User: An arginine wedged between two prolines marks this site on the Streptomyces peptidase M23 domain-containing protein. How do substitutions in an 89-residue minibinder fare against it?

Target: MTTLLLSLLLALAPSAVPGVRPLPAPLSVARWWDPPPTPYAAGHRGVDLSAPVGAQIRAVASGRVHHAGPVAGRGVLSLALPNGLRTTYEPVRPLVAEGEQVRAGQVVAVLTEGSHCPAPCLHWGLLAGETYLNPLALLPRPTPRLLPDGPPAESGPAGG

Starting binder: GFRLVLDMPDDLDPQYIQQMRKDFLKFRDFVEKNKDKKDEKTKELIESEFRRFALKFFGPQEAEELVKELVKDPDQMIKAFQEMFEELQ

Computed backbone of the complex, before any changes:
Amino acid sequence: MTTLLLSLLLALAPSAVPGVRPLPAPLSVARWWDPPPTPYAAGHRGVDLSAPVGAQIRAVASGRVHHAGPVAGRGVLSLALPNGLRTTYEPVRPLVAEGEQVRAGQVVAVLTEGSHCPAPCLHWGLLAGETYLNPLALLPRPTPRLLPDGPPAESGPAGG
Amino acid sequence: GFRLVLDMPDDLDPQYIQQMRKDFLKFRDFVEKNKDKKDEKTKELIESEFRRFALKFFGPQEAEELVKELVKDPDQMIKAFQEMFEELQ
């Protein structure tokens, strides 16, 4: 059973169901999400995941194909998710067509050549409107907890 | 005081923790280089740098909770992360 902090779930998605990894576990993160401080500054708007060309790409969640095809000569798949989020995958050859309904975990694309990494990688994105978010937030991840240093002090000094 | 514990998923890529440690050490070194500066701009930059670190590895609500505690006592938060990484070794 996957447990998410209630406030985090309300911030990212209405679903309590954890997302499906787009590539087999464990994920190999070649480049981390690192949002630019301004819209035009340097940064990284998604994550890059190492994978061989031809790797099958699975949908993170159930949704509808928003876009499937070339963008500036590079194959792109975009899925509209519940709650107004969109997720993107590139460079890929889509196996599904625009408007098609897909299920979580369904193979929806294959990784192609032409990634911007030195070795083949999948660029995976998450958007709320035009704002880029960390797509790893859809997957199980380490959860920090701040704990008290120790048990309450015992009382009862001797004597008296 | 407090300790920091990470609840780990079963199949996390080992590179995840390695990168978190690397990025935390960069943040710690930044704070150390600026320990004698007490102006509000430096405090805001420390907060901003920690927020960027936390958002890379944690959810937005979790990151903000950590930022709140960092602002109250940066040395305690740095100590908590150091002790947490030592326990993971």
């Amino acid at each position: 059973m996957t447990t998410l902090l209630l406030s985090l779930l309300l911030a990212l998605a209405p679903s309590a169901v954890p997302g499906v990894r787009p590539l087999p576990a464990p994920l190999s993160v070649a480049r981390w999400w690192d949002p630019p401080p301004t819209p035009y500054a340097a940064g990284h708007r998604g994550v890059d995941l190492s994978a061989p060309v031809g790797a099958q790409i699975r949908a993170v969640a159930s949704g509808r194909v928003h876009h499937a095809g070339p963008v500036a000569g590079r194959g792109v798949l975009s899925l509209a998710l519940p709650n107004g989020l969109r997720t993107t995958y590139e460079p890929v050859r889509p196996l599904v067509a625009e408007g098609e309904q897909v299920r979580a975990g369904q193979v929806v694309a294959v990784l192609t050549e032409g990634s911007h990494c030195p070795a083949p990688c999948l660029h995976w994105g998450l958007l709320a409107g035009e704002t880029y978010l960390n797509p790893l937030a859809l997957l199980p991840r380490p959860t920090p907890r701040l704990l008290p240093d120790g048990p309450p002090a015992e009382s009862g000094p001797a004597g008296g | 005081g407090f300790r920091l514990v990470l609840d780990m998923p079963d199949d996390l890529d080992p590179q995840y923790i390695q990168q978190m440690r690397k990025d935390f050490l960069k943040f710690r070194d930044f704070v150390e280089k600026n320990k004698d500066k007490k102006d509000e701009k430096t405090k805001e930059l420390i907060e901003s740098e920690f927020r960027r670190f936390a958002l890379k590895f944690f959810g937005p609500q979790e990151a903000e909770e950590l930022v709140k505690e960092l602002v109250k006592d940066p040395d305690q938060m740095i100590k908590a992360f150091q002790e947490m990484f030592e326990e993971l070794q």

Expert: The structures and binding effects here are all computed, with none measured at the bench. That arginine, the target's Arg141, leads into a strand that pairs with the binder's first strand. Binder helices reach the target's Trp32 nearby.

User: What happens with L4E and Q15T?

Expert: This candidate is predicted to bind far worse. The binder's Leu4 lay against the target's Pro144 and Leu146, and its Gln15 hydrogen-bonded to the target's Val29 backbone. The model cannot place the candidate reliably, leaving blame unassigned.

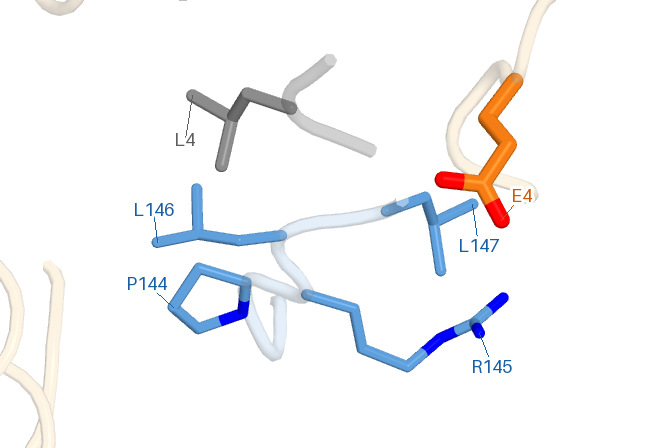
L4E overlaid on the earlier pose near Pro144 and Leu146, with the old side chain gray, the new orange and target residues blue. Here and below, any dashes link polar atoms that lie close in one sampled model; the text goes by what most predictions agree on, which may be fewer bonds.

User: And L6K?

Expert: It is predicted to weaken binding greatly. In the binder's strand, Leu6 touched the target's Pro142 and Pro144; lysine reaches only Pro142. A charge probably suits these nonpolar rings poorly.

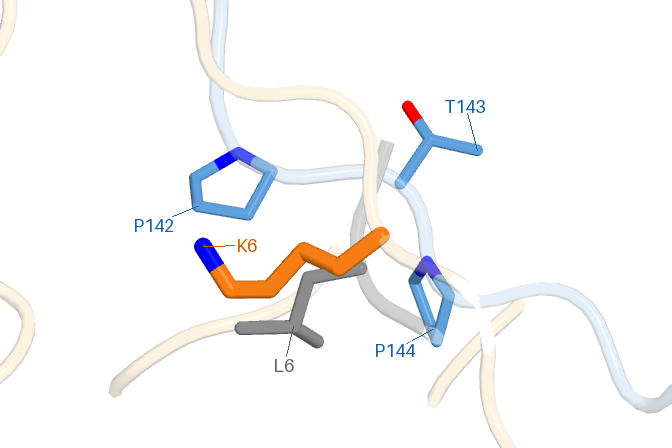
L6K beside the target's Pro142 and Pro144.

User: What about L6I with E62D?

Expert: The pair is predicted to bind better and becomes the working design. Isoleucine also touches only Pro142, but stays hydrophobic. In the binder's third helix, Asp62 keeps the target's Pro144 while giving up glutamate's salt bridge to Arg141. New hydrogen bonds join the binder's Tyr16 to Arg141 and its Leu55 backbone to the target's Asn134. Neither substitution earns the credit alone.

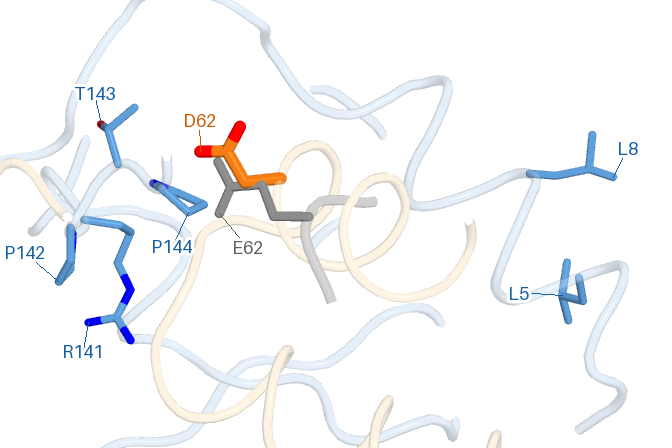
E62D near the target's Arg141 and Pro144.

User: How do L4W and M77Y fare?

Expert: They are predicted to be very harmful. Tryptophan keeps leucine's partners and adds the target's Arg145, while tyrosine in the binder's fourth helix loses methionine's faint touch on Leu146. The new hydrogen bonds from the binder's Tyr16 and Leu55 vanish, so the added bulk may disturb the fit.

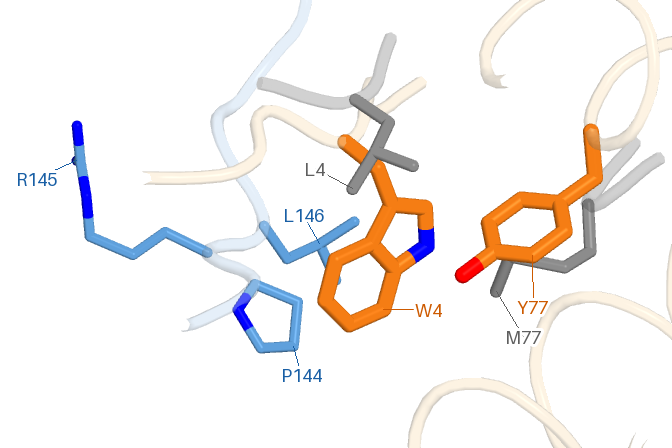
L4W and M77Y with the target's Pro144, Arg145 and Leu146.

User: R3H with L66F?

Expert: This candidate is predicted to bind much worse. Histidine preserves the binder's strand pairing with the target's Leu147 and adds a hydrogen bond to Asp149. Phenylalanine in the third helix covers the target's Pro144 and Leu146, as leucine did. These contacts don't explain the drop, though the binder's Tyr16 and Leu55 again lose their hydrogen bonds.

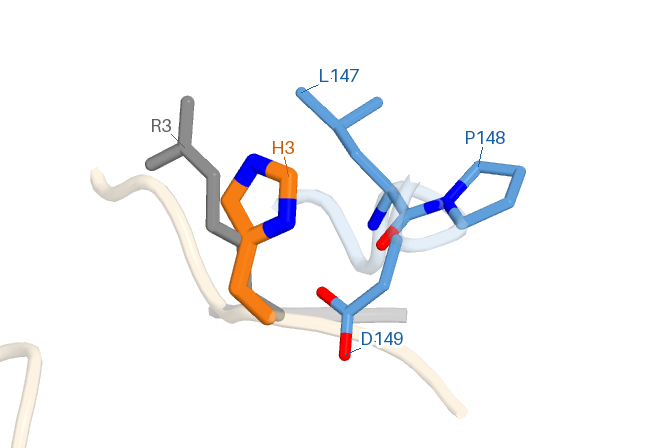
R3H beside the target's Leu147 and Asp149.

User: R3Y with D11E?

Expert: Together they are predicted to be harmless, without gain, so the working design stands. Tyrosine maintains the pairing with the target's Leu147 and reaches Pro148. In the binder's loop, glutamate retains the target's Ala25 but drops aspartate's salt bridge to Arg21. The effects may be small or may cancel.

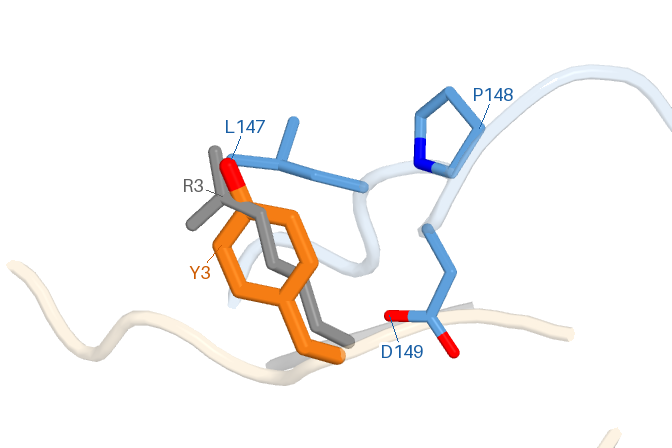
R3Y beside the target's Leu147 and Pro148.

User: What does L55M do?

Expert: It is predicted to weaken binding. Like leucine at this spot in the binder's second helix, methionine rests on the target's Trp33 and keeps the backbone bond to Asn134. With contacts unchanged, its greater flexibility is only a possible cause.

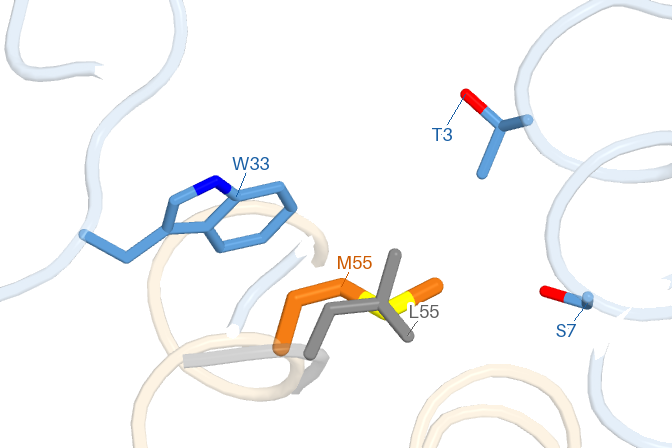
L55M near the target's Trp33.

User: G59P with D62E?

Expert: The combination is predicted to be harmful. Where the binder's loop glycine grazed the target's Arg141, proline contacts both it and Ala137. Glutamate regains the Arg141 salt bridge but leaves Pro144, and the binder's Arg52 loses its bridge to the target's Asp34. Either substitution could be responsible.

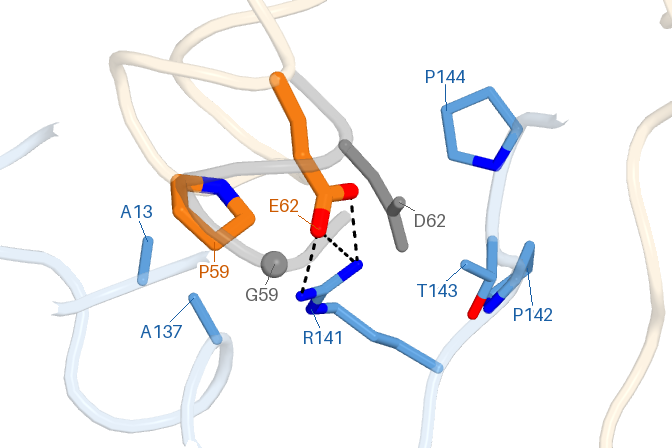
G59P and D62E around the target's Ala137, Arg141 and Pro144.

User: P9V with L55T?

Expert: These are predicted to weaken binding sharply. The binder's loop residue Pro9 spanned the target's Pro140, Arg141 and Pro142; valine misses Pro142. Threonine still touches Trp33 but loses the Asn134 bond, and the binder's Phe57 backbone releases Arg141.

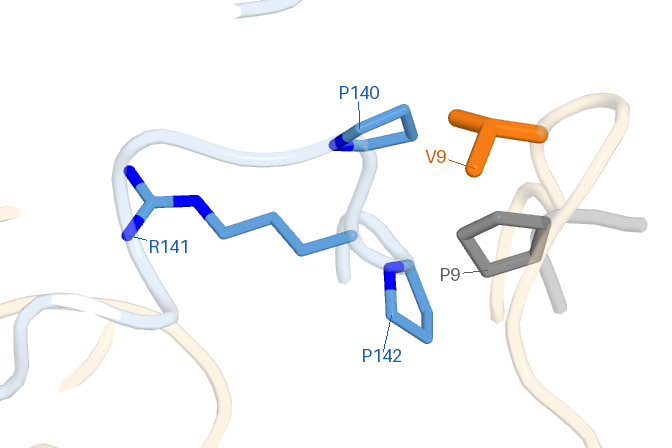
P9V against the target's Pro140, Arg141 and Pro142.

User: And L55V alone?

Expert: It is predicted to bind far worse. Valine also keeps the target's Trp33 and loses Asn134. Branching next to the backbone, which helices tolerate poorly, may shift the main chain.

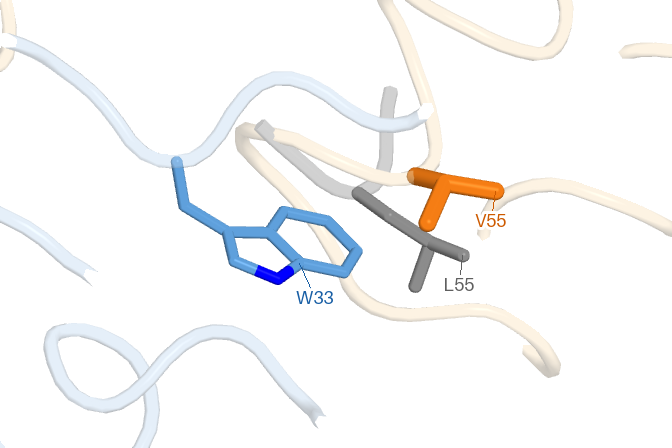
L55V beside the target's Trp33.

User: L4F with E64D?

Expert: The pair is predicted to be harmful. Phenylalanine keeps the target's Pro144 and Leu146, but the binder's Leu66 loses Leu146, perhaps crowded out. Position 64, in the third helix, has no lasting target contact either way, though aspartate could destabilize that helix.

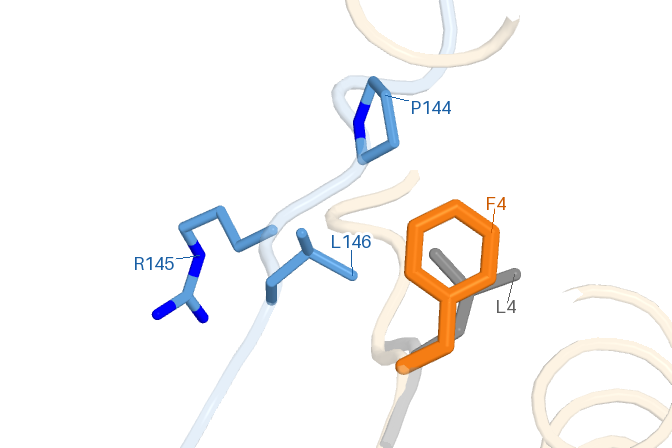
L4F beside the target's Pro144 and Leu146.

User: F58E with E64F?

Expert: This candidate is predicted to bind much worse, in a shifted pose. The binder's loop residue Phe58 covered the target's Pro142 and Pro144, whereas glutamate merely brushes Ala137. Phe64 finds no stable partner. Losing aromatic cover over the prolines is the likelier cause, though it isn't isolated.

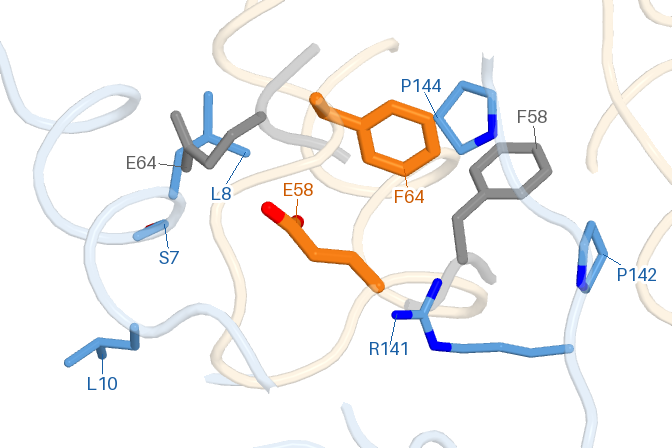
F58E and E64F with the target's Arg141, Pro142 and Pro144.

User: What about L55N?

Expert: Asparagine is predicted to be very harmful. It touches the target's Trp33, but the Asn134 bond goes, as do the binder's Lys56 and Phe57 backbone bonds to Arg141. A short polar group probably seats this helix less well than leucine.

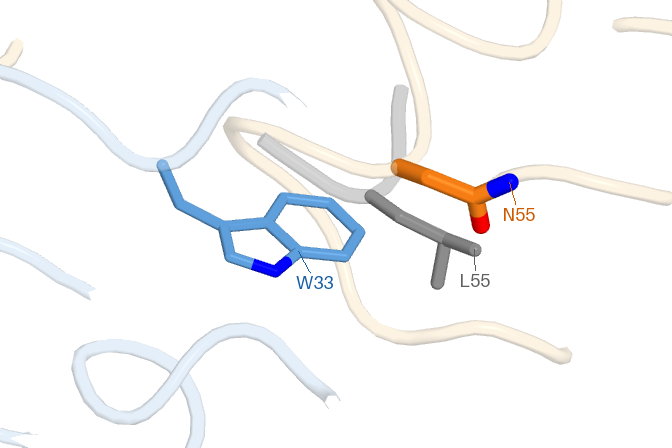
L55N beside the target's Trp33.

User: And Y16D?

Expert: It is predicted to strengthen binding and is carried into the working design. In the binder's first helix, tyrosine touched the target's Trp32 and Pro142 and hydrogen-bonded to Arg141; aspartate keeps only Trp32. Those losses don't explain the gain, although a negative charge near Arg141 might help. Tyrosine's hydrogen bond appears dispensable.

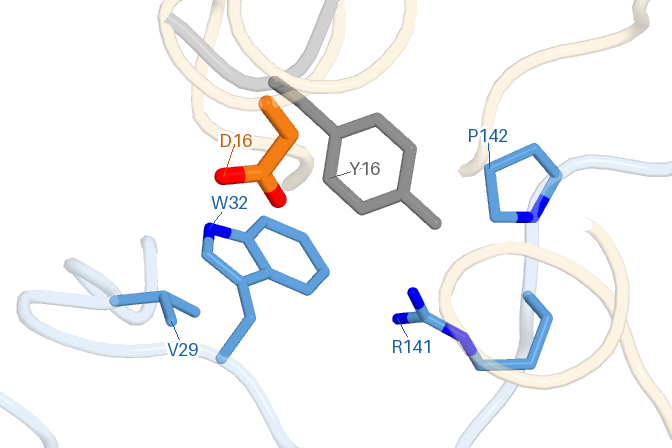
Y16D near the target's Trp32, Arg141 and Pro142.

User: How does L55K fare?

Expert: It is predicted to weaken binding severely. The pose moves, and lysine gives up the target's Trp33 and Asn134, only skimming Trp32. A charged tip seems a poor replacement for leucine's nonpolar surface.

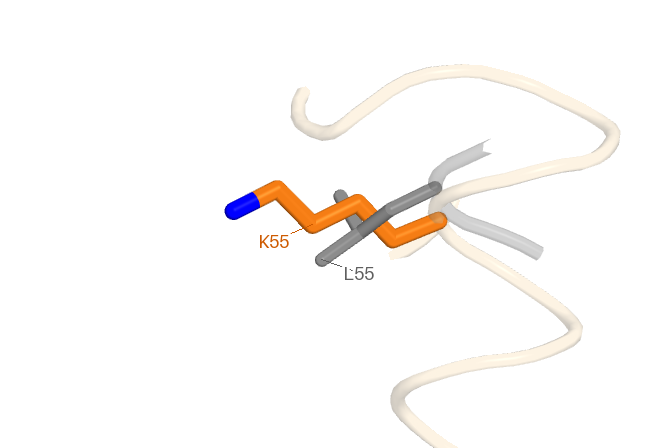
L55K, with the earlier binder overlaid on the new pose.

User: D62S?

Expert: Serine is predicted to be harmless but no better, so it isn't kept. It touches the target's Pro144 as aspartate did, suggesting that this binder position needs no charge.

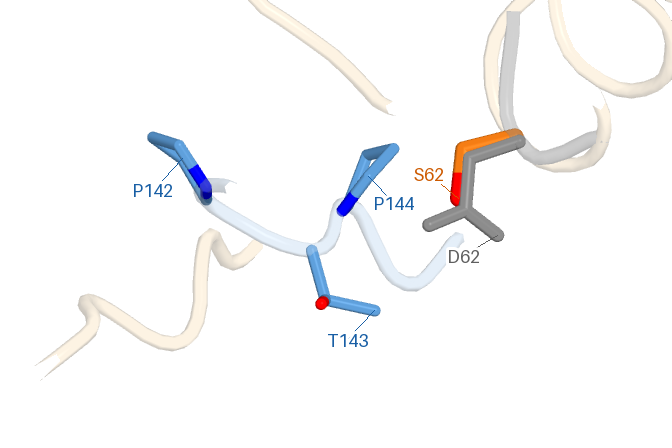
D62S beside the target's Pro144.

User: Which design comes out best?

Expert: The one carrying L6I, Y16D and E62D. It is predicted to bind far better than the start, with a confidently modelled interface.

Final binder: GFRLVIDMPDDLDPQDIQQMRKDFLKFRDFVEKNKDKKDEKTKELIESEFRRFALKFFGPQDAEELVKELVKDPDQMIKAFQEMFEELQ

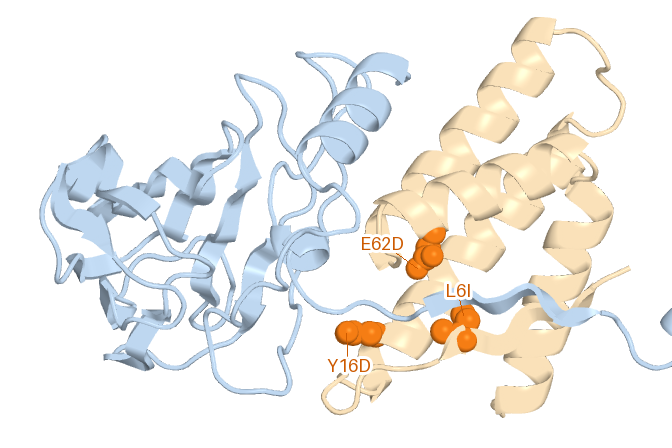
The final complex, with the target pale blue, the binder pale orange and the substituted side chains as orange spheres.

User: So what does this target want from a binder?

Expert: The predictions favor a strand whose backbone at positions 3, 5 and 7 pairs with the target's Leu147, Arg145 and Thr143. They also favor nonpolar cover for the target's Pro142, Pro144 and Leu146, supplied by the binder's Leu4, Ile6, Pro9, Phe58 and Leu66. Lysine at 6 is disfavored, while the evidence for the other four comes from paired substitutions.

The clearest preference is for leucine at binder position 55, resting on the target's Trp33 with its backbone bonded to Asn134. Flexible, beta-branched, polar and charged replacements all fare worse. Aspartate is favored over tyrosine at 16, and a small residue, aspartate or serine, suffices at 62.

Avoid charges on the proline patch, and be wary of aromatics at 4 or 66. Extra contacts alone are a poor guide, since even a restored salt bridge to the target's Arg141 comes with weaker predicted binding.